Designing a minibinder against a TrkA family protein

The target is a TrkA family potassium uptake protein from Leptospiraceae. Its site is a mostly helical surface that mixes hydrophobic side chains with charged ones.

Target sequence: MNEKKIAVIGLGGFGKELVKCLHEEQHEVMAIDVNKDLIEDIKEDCTNAVCLDATDENVMKAQGLNEFDFVILAVADDFETLIITADILKRIGVKEIIARYQTELHVRILKMLGITHIFNPEEKAAKNMAEMFSHSNMRGSTIITEEFRIAELIVPKNFVGKTLGEVKLKEKYKLLLITIKRSKPNPLAKRKGDQPIEESIGIPSLHTQFRNNDVMVVFGAHDDVEKFLTTF

Starting minibinder, 84 residues: SIREEIREEIEELMEEFKDSEEIQELLEELMKIAEKSSSTRLIRVLIRLIREEIKKMREKGINEDEVEEEVKEFLEIFIRILSQ

The predicted pose of the binder on its target:
């Protein structure tokens, strides 16, 4: 895999974790923030950590950011800083800008600046977490696209003892069974109260039987998952 | 000063769109905000953006009625942003 040269501007919670992840993937990472303490905290987790004001055009021009493959604007809580910095990056000639946004108004201005690669990590995470509370028979969900997700569903009582082939999950409910998470006795359990191990059964077959307390891991459209959850 | 630069830019937009009462009202509101706001650097960026958009639309041959409608929309957005 080709290593990339990446700058991350803004070292709040998301930006800090992003720098660490990119560094672990062997990319050349420059971390930028005005807060000296945040820069000191990230020094060992990136290639170069620079304490500067990203809204200062002269200082930013000195960093050679036009030579970077990507510059990521991870600024969280200051729209003015976000836009001024984004404008500076465009005028410097940074070709690949990825910008964090919080509101639709932010999106409109970023697009006027010619920045189309935008993201909102809080919105995505919040939607995923809120799905956990929508139904008592769902343990989790990961959105794949606007139309499709992977969901962890508690097996309905009327599936217990039946096989995948008998239930006809795909035909009747338009859900693809990826795997089953199943509890097993913990062979390392030495104390009263130690929890059972939850393991995947691997790739299911039409002969795979559902057991009580199984968790089905399924792929399907949002509406199909919703219909299944409200049916059972 | 930055405030004087912003005032001059808004006045140039007022002259350029003098036949649109809606744009005049929006530019007058923007001027009032610009005179009192501490966000002068942001306002300067926003004014540059609208001028660049106007230039792009005219280079594509977009008619002036559509240019005016887009300018009105951008100004409404700017006012909402600066009034937060």
């Amino acid at each position: 895999m080709n290593e990339k040269k990446i700058a991350v501007i803004g070292l709040g919670g998301f930006g800090k974790e992003l720098v660490k992840c990119l560094h672990e993937e062997q990319h050349e990472v420059m971390a930028i923030d005005v807060n000296k303490d945040l820069i000191e905290d990230i020094k060992e987790d990136c290639t170069n950590a620079v304490c500067l004001d990203a809204t200062d055009e002269n200082v930013m021009k000195a960093q050679g950011l036009n030579e970077f493959d990507f510059v990521i604007l991870a600024v969280a809580d200051d729209f003015e800083t976000l836009i001024i910095t984004a404008d500076i990056l465009k005028r410097i000639g940074v070709k690949e800008i990825i910008a964090r946004y919080q509101t639709e108004l932010h999106v409109r201005i970023l697009k006027m600046l010619g920045i189309t690669h935008i993201f909102n990590p809080e919105e995505k995470a919040a939607k995923n977490m809120a799905e956990m509370f929508s139904h008592s028979n769902m343990r989790g969900s990961t959105i794949i696209t606007e139309e499709f997700r992977i969901a962890e569903l508690i097996v309905p009582k009327n599936f217990v003892g039946k096989t995948l082939g008998e239930v006809k999950l795909k035909e009747k409910y338009k859900l693809l069974l990826i795997t089953i998470k199943r509890s097993k006795p913990n062979p390392l359990a030495k104390r009263k109260g130690d929890q059972p191990i939850e393991e995947s059964i691997g790739i299911p077959s039409l002969h795979t039987q559902f057991r009580n307390n199984d968790v089905m891991v399924v792929f399907g459209a949002h509406d199909d998952v919703e219909k299944f959850l409200t049916t059972f | 000063s930055i405030r004087e630069e912003i005032r001059e830019e808004i006045e140039e937009l007022m002259e350029e769109f003098k036949d649109s009462e809606e744009i005049q009202e929006l530019l007058e509101e923007l001027m009032k905000i610009a005179e009192k706001s501490s966000s002068t650097r942001l306002i300067r960026v926003l004014i540059r953006l609208i001028r660049e958009e106007i230039k792009k639309m005219r280079e594509k041959g977009i008619n002036e009625d559509e240019v005016e409608e887009e300018v009105k929309e951008f100004l409404e957005i700017f006012i909402r942003i600066l009034s937060q």

All structures and binding outcomes here are computer predictions, not measurements. Each design is made from, and compared with, the best one so far, called the reference. Target residues are always labelled as such; all others are the binder's. The starting binder meets the site with helices 3 and 4 and a loop.

1. Might the variant with Leu49 to Phe and Lys56 to Met be expected to bind more poorly? Prediction: Yes, far more poorly. On helix 3, Leu49 rests against target Met112 and Leu113. Phe keeps only the methionine contact, and Leu46 loses target Ile109. Position 56 has no steady contact before or after, so an ill-fitting ring at 49 is the likelier cause, though neither mutation is isolated.

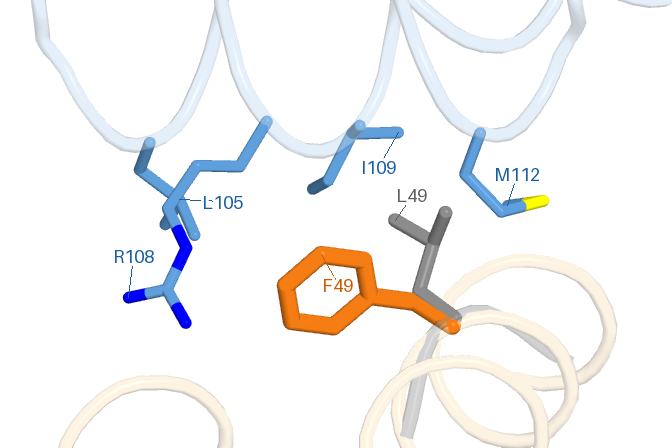
Leu49 to Phe near target Ile109 and Met112, with the old binder laid onto the new pose, the old side chain gray, the new one orange and target residues blue. Dashes in these pictures mark polar contacts in a single prediction; the description keeps to bonds found in a majority of the models.

2. Would Leu42 to Glu with Ile77 to Ser be a step backward? Prediction: Yes, a large one. Leu42 on helix 3 lies against target Phe79, Glu80 and Ile83, whereas Glu meets only target Glu80, bringing like charges together. On helix 4, Ser77 merely grazes target Arg108, where Ile made firm contact. Repulsion and lost hydrophobic contact may both contribute.

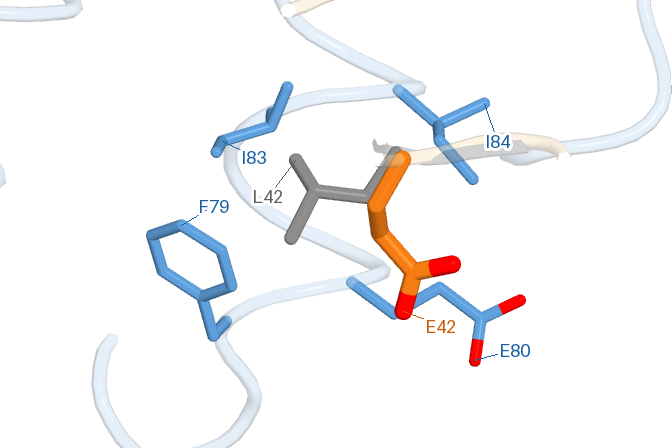
Leu42 to Glu beside target Phe79, Glu80, Ile83 and Ile84.

3. What is the verdict on Leu42 to Ile, Leu49 to Phe, Glu73 to Met and Phe74 to Trp: tighter, looser or the same binding? Prediction: Much looser. In the reference, these positions span the site from target Phe79 to Leu113, and Glu73 on helix 4 forms a salt bridge with target Arg108. The variant cannot be placed reliably on the target, so its contacts offer no explanation.

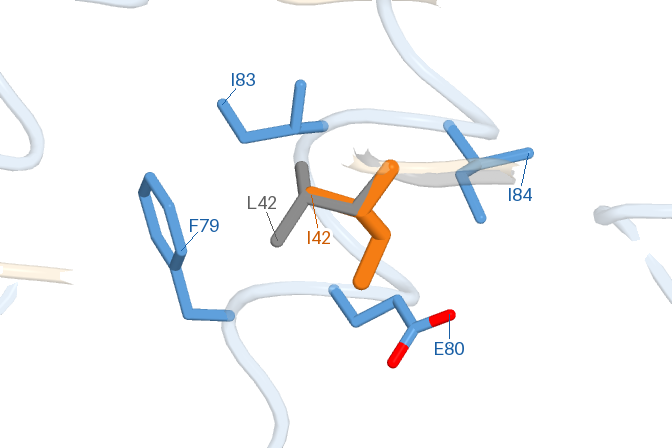
Leu42 to Ile near target Phe79, Glu80 and Ile83, with the variant laid onto the earlier design's pose.

4. Does the variant with Val45 to Ala and Arg80 to Leu bind less well than the reference? Prediction: Yes, far less well. Val45 on helix 3 leans on target Asp87, which Ala hardly reaches. Arg41 also loses target Ile84, and Leu46 loses target Ile109. Position 80 on helix 4 retains target Leu105, which suggests, without proving, that the lost bulk at 45 matters more.

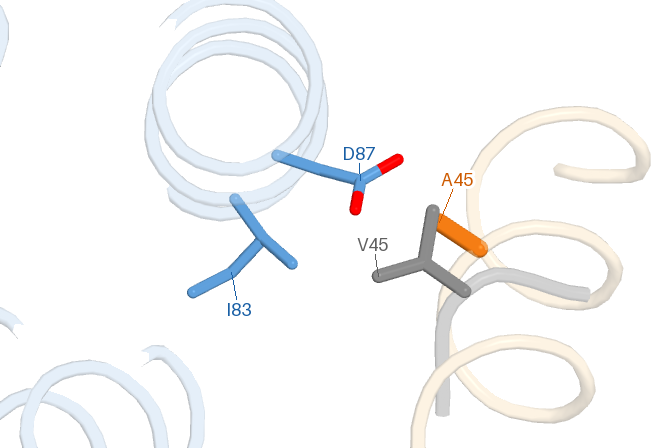
Val45 to Ala beside target Ile83 and Asp87.

5. Might Val45 to Ile be expected to weaken binding? Prediction: No; the variant should bind better. Ile keeps the contact with target Asp87 and extends to target Ile83 and Ile84, while Glu53 gains target Met112. The extra carbon probably fills hydrophobic space that Val leaves open. This design becomes the reference.

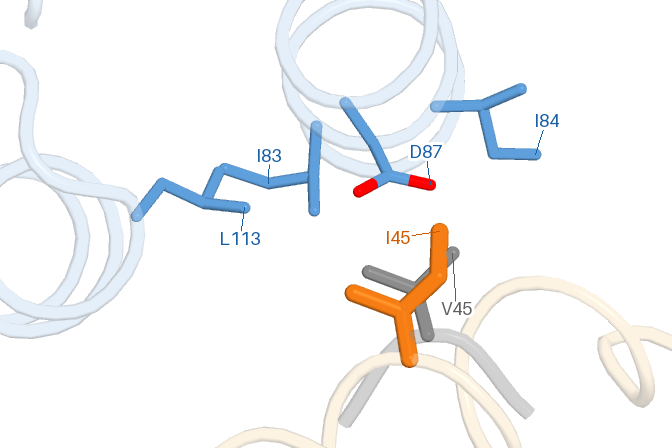
Val45 to Ile among target Ile83, Ile84, Asp87 and Leu113.

6. Would Ile81 to Val be a step backward? Prediction: No, more like standing still. Ile81 on helix 4 contacts target Phe79, Leu105 and Ile109. The shorter Val lets go of the last, but Ile77 picks it up, perhaps compensating. The mutation is not kept.

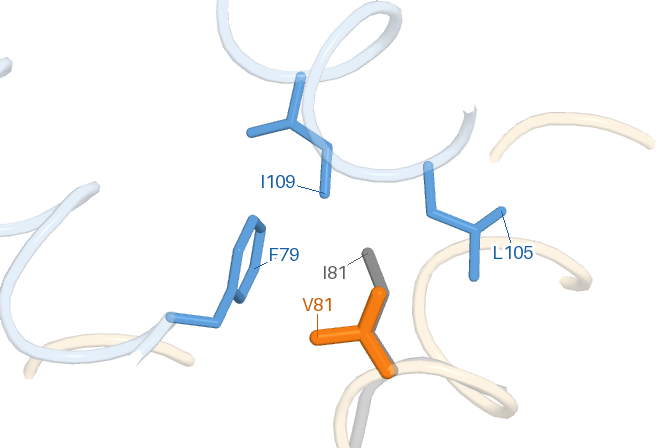
Ile81 to Val beside target Phe79, Leu105 and Ile109.

7. Is binding tighter, looser or the same with Leu42 to Ile and Glu53 to Pro? Prediction: Much looser. Ile42 keeps target Glu80 and Ile83 and adds target Phe79, while Pro53 gives up target Met112. Proline lacks the backbone hydrogen that a helix uses for hydrogen bonding, so it may disturb helix 3, although a cost from Ile42 cannot be excluded.

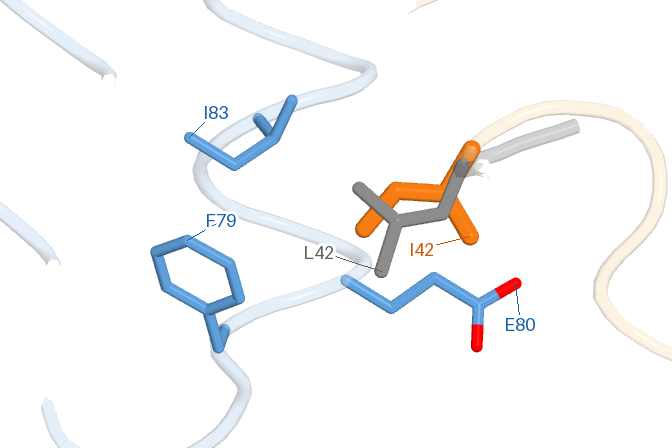
Leu42 to Ile beside target Phe79, Glu80 and Ile83.

8. Does the variant with Leu42 to Phe and Phe74 to Asp bind less well than the reference? Prediction: No, it binds better. Phe42 adds target Phe79 to the contacts Leu makes in the reference. Asp74 on helix 4 stays against target Met112 and forms a salt bridge with target Arg108, where Glu70 also takes over from Glu73. Glu53 loses target Met112. Aromatic contact, charge pairing or both could explain the gain, and both mutations are carried forward.

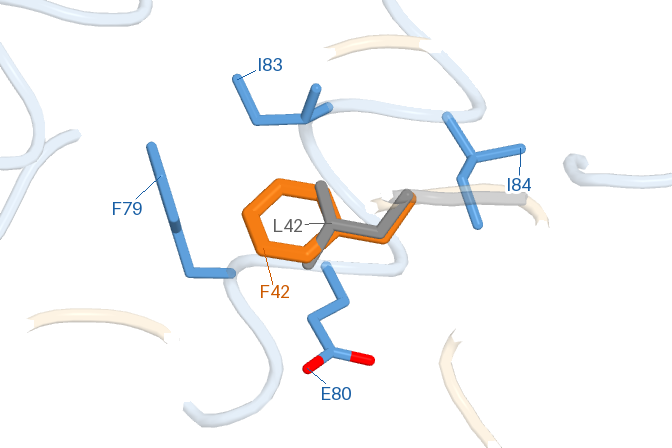
Leu42 to Phe among target Phe79, Glu80, Ile83 and Ile84.

9. Might Ser39 to Arg with Arg80 to Ala be expected to give poorer binding? Prediction: Yes, poorer binding is expected. The loop residue Ser39 hydrogen bonds to target Glu80, and Arg replaces that bond with a salt bridge. Ala80 loses most of the contact with target Leu105, and Ile81 parts from target Phe79. The cost could come from either mutation.

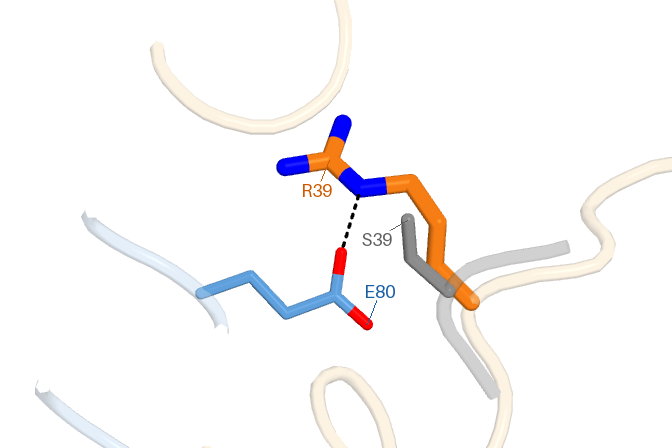
Ser39 to Arg beside target Glu80.

10. Would Gln84 to Glu set this binder back? Prediction: No, it stays about level. This last residue of the chain only brushes target Leu105 in either form, so the added negative charge probably has little to act on. The reference is unchanged.

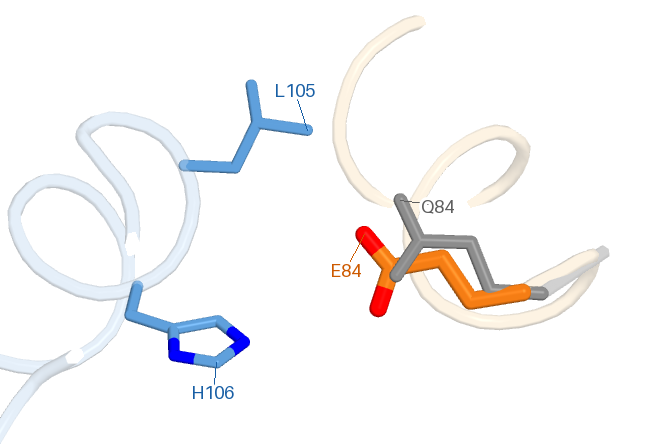
Gln84 to Glu near target Leu105 and His106.

11. What is the verdict on Ser39 to Arg alone: tighter, looser or the same? Prediction: Looser. The hydrogen bond to target Glu80 again becomes a salt bridge, and Glu73 regains its bridge to target Arg108. These contacts look favorable and do not explain the loss. An added charge pair is no guarantee of better predicted binding.

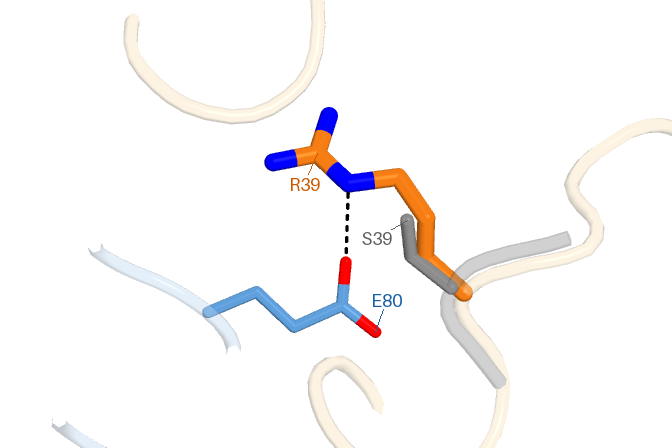
Ser39 to Arg, shown with target Glu80.

12. Does the variant with Phe78 to Ile and Gln84 to Glu bind less well than the reference? Prediction: No, about as well. Phe78 on helix 4 covers target Ile109 and Met112, while Ile only skims the former. Ile45 loses target Ile83, and Glu84 has no steady partner. The contacts do not show why this thinner interface is tolerated. Neither mutation is kept.

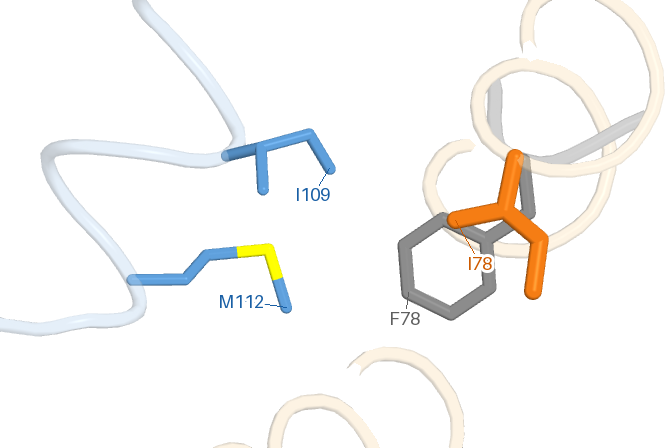
Phe78 to Ile near target Ile109 and Met112.

13. Might the Arg41 to Trp variant be expected to bind more poorly? Prediction: Yes, far more poorly. Arg41 on helix 3 lies along target Thr55 and Ile84 and hydrogen bonds to the threonine's backbone. Trp retains only target Ile84. The rigid ring apparently cannot replace a long, flexible hydrogen bond donor.

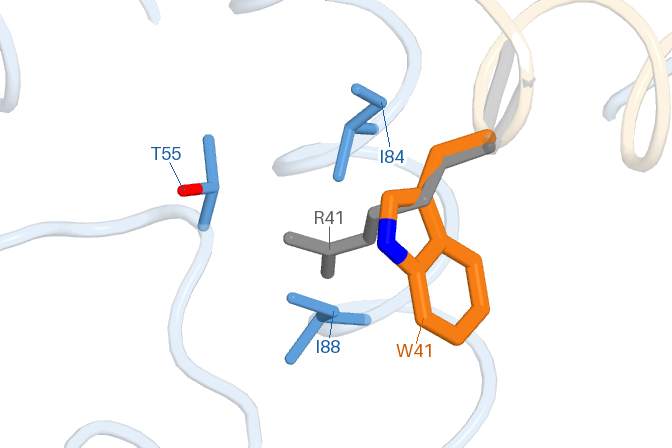
Arg41 to Trp near target Thr55, Ile84 and Ile88.

14. Would Met14 to Lys be a step backward? Prediction: No, neither backward nor forward. Position 14 on helix 1 has no steady target contact with either side chain, which probably accounts for the result. Ile81 loses target Phe79 without evident cost. The reference stays.

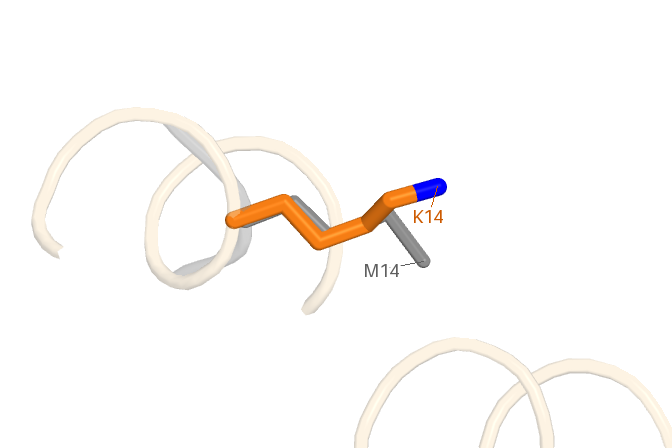
Met14 to Lys, with no target residue close enough to be drawn.

15. Do Phe42 to His and Leu46 to Ala make binding tighter, looser or the same? Prediction: Much looser. The more polar His42 keeps target Glu80 but loses target Phe79 and Ile83. The small Ala46 no longer reaches target Ile109, and Arg41 sits less closely against target Thr55. Stripping hydrophobic contact from helix 3 is the likely cause, with each mutation's share unknown.

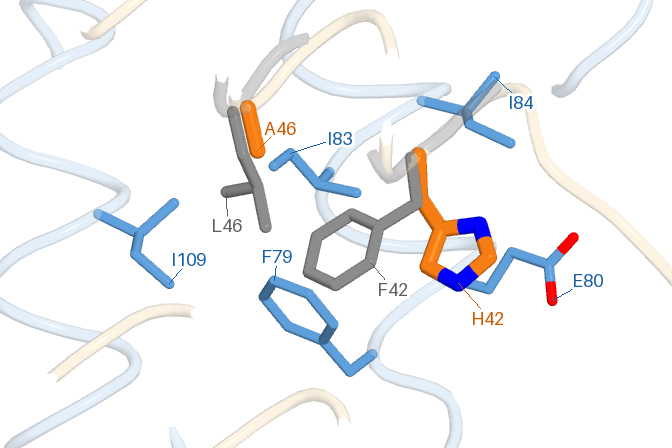
Phe42 to His and Leu46 to Ala near target Phe79, Glu80, Ile83 and Ile109.

16. Does the variant with Phe78 to His and Arg80 to Ile bind less well than the reference? Prediction: Yes, less well. His78 only grazes target Ile109 and Met112, which Phe contacts firmly, while Ile80 preserves the contact with target Leu105. Since Ile78 also loses contact in design 12 yet is tolerated, polarity at 78 may be the problem, though Ile80 could contribute.

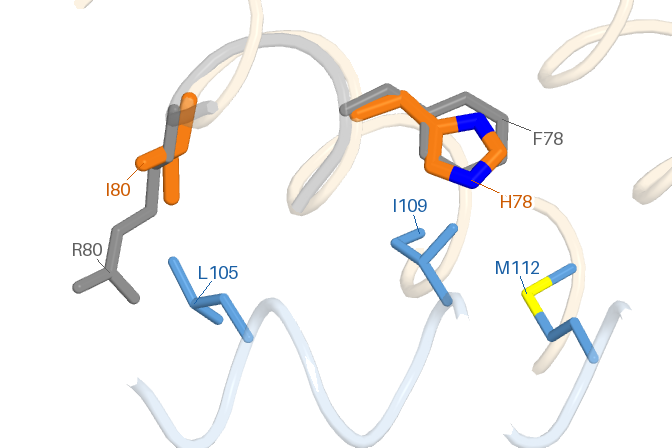
Phe78 to His and Arg80 to Ile near target Leu105, Ile109 and Met112.

17. Might Glu73 to Leu, Ile77 to Val, Ile81 to Val and Gln84 to Glu together be expected to weaken binding? Prediction: No; binding should improve. Leu73 lies against target Arg108, which Glu scarcely meets in the reference. Val77 keeps target Leu105 and Arg108 and adds target Ile109. Val81 preserves its predecessor's contacts, and Glu84 remains peripheral. Those last two mutations are each neutral alone in earlier designs, hinting at 73 or 77, but the gain belongs to the set. All four are carried forward.

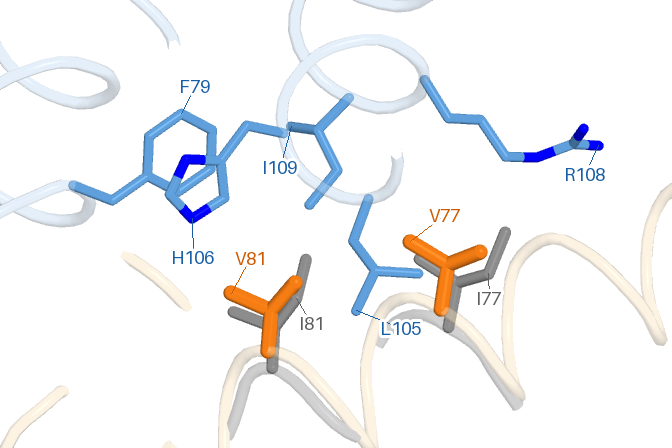
Ile81 to Val and Ile77 to Val among target Phe79, Leu105, Arg108 and Ile109.

18. Would Glu16 to Leu with Ser39 to Arg be a step backward? Prediction: No, more like standing still. Position 16 on helix 1 makes no steady target contact either way. Arg39 rests against target Glu80 with neither Ser's hydrogen bond nor a salt bridge. The contacts do not explain why Arg is tolerated here but not in design 11. Neither mutation is kept.

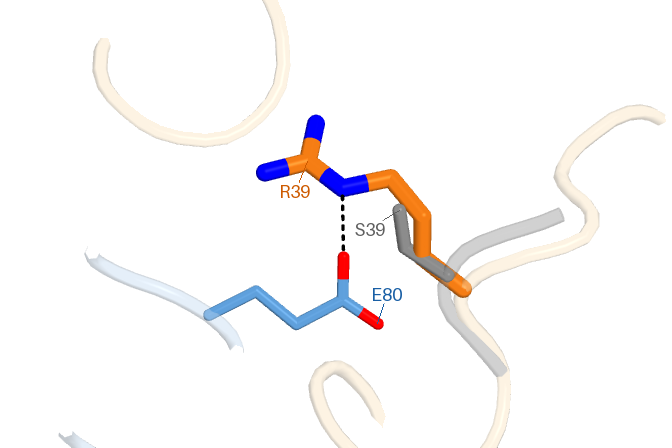
Ser39 to Arg next to target Glu80.

The best overall is design 17, predicted to bind far better than the start, with a confidently modelled interface. It carries Leu42 to Phe, Val45 to Ile, Glu73 to Leu, Phe74 to Asp, Ile77 to Val, Ile81 to Val and Gln84 to Glu.

Final sequence: SIREEIREEIEELMEEFKDSEEIQELLEELMKIAEKSSSTRFIRILIRLIREEIKKMREKGINEDEVEEEVKLDLEVFIRVLSE

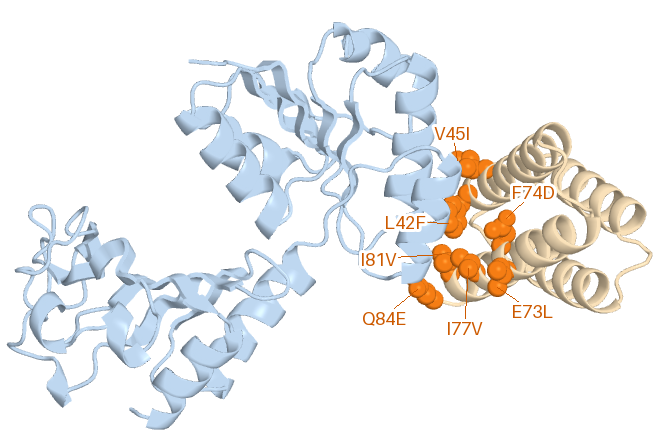
The whole final complex, with the target pale blue, the binder pale orange and side chains that differ from the start as orange spheres.

What does this target want from a binder? The predictions favor a full hydrophobic face on helix 3. Ile at 45, against target Ile83 and Ile84, is the only gain traced to a single mutation. Around it, Phe42 meets target Phe79, and Leu46 and Leu49 cover target Ile109, Met112 and Leu113. On helix 4, Val is large enough at 77 and 81 to reach target Leu105 and Ile109, and 78 appears to prefer a nonpolar side chain.

Around that face, the predictions favor Arg41 for the backbone of target Thr55 and Ser39 for target Glu80. The best design surrounds target Arg108 with acidic Glu70 and Asp74 and nonpolar Leu73. Arg48 pairs with target Asp87 but is never varied.

The predictions argue against Trp at 41, and Arg at 39 is at best neutral. On evidence from combined mutations only, they also discourage Glu or His at 42, Ala at 45 or 46, Phe at 49, Pro at 53 and His at 78.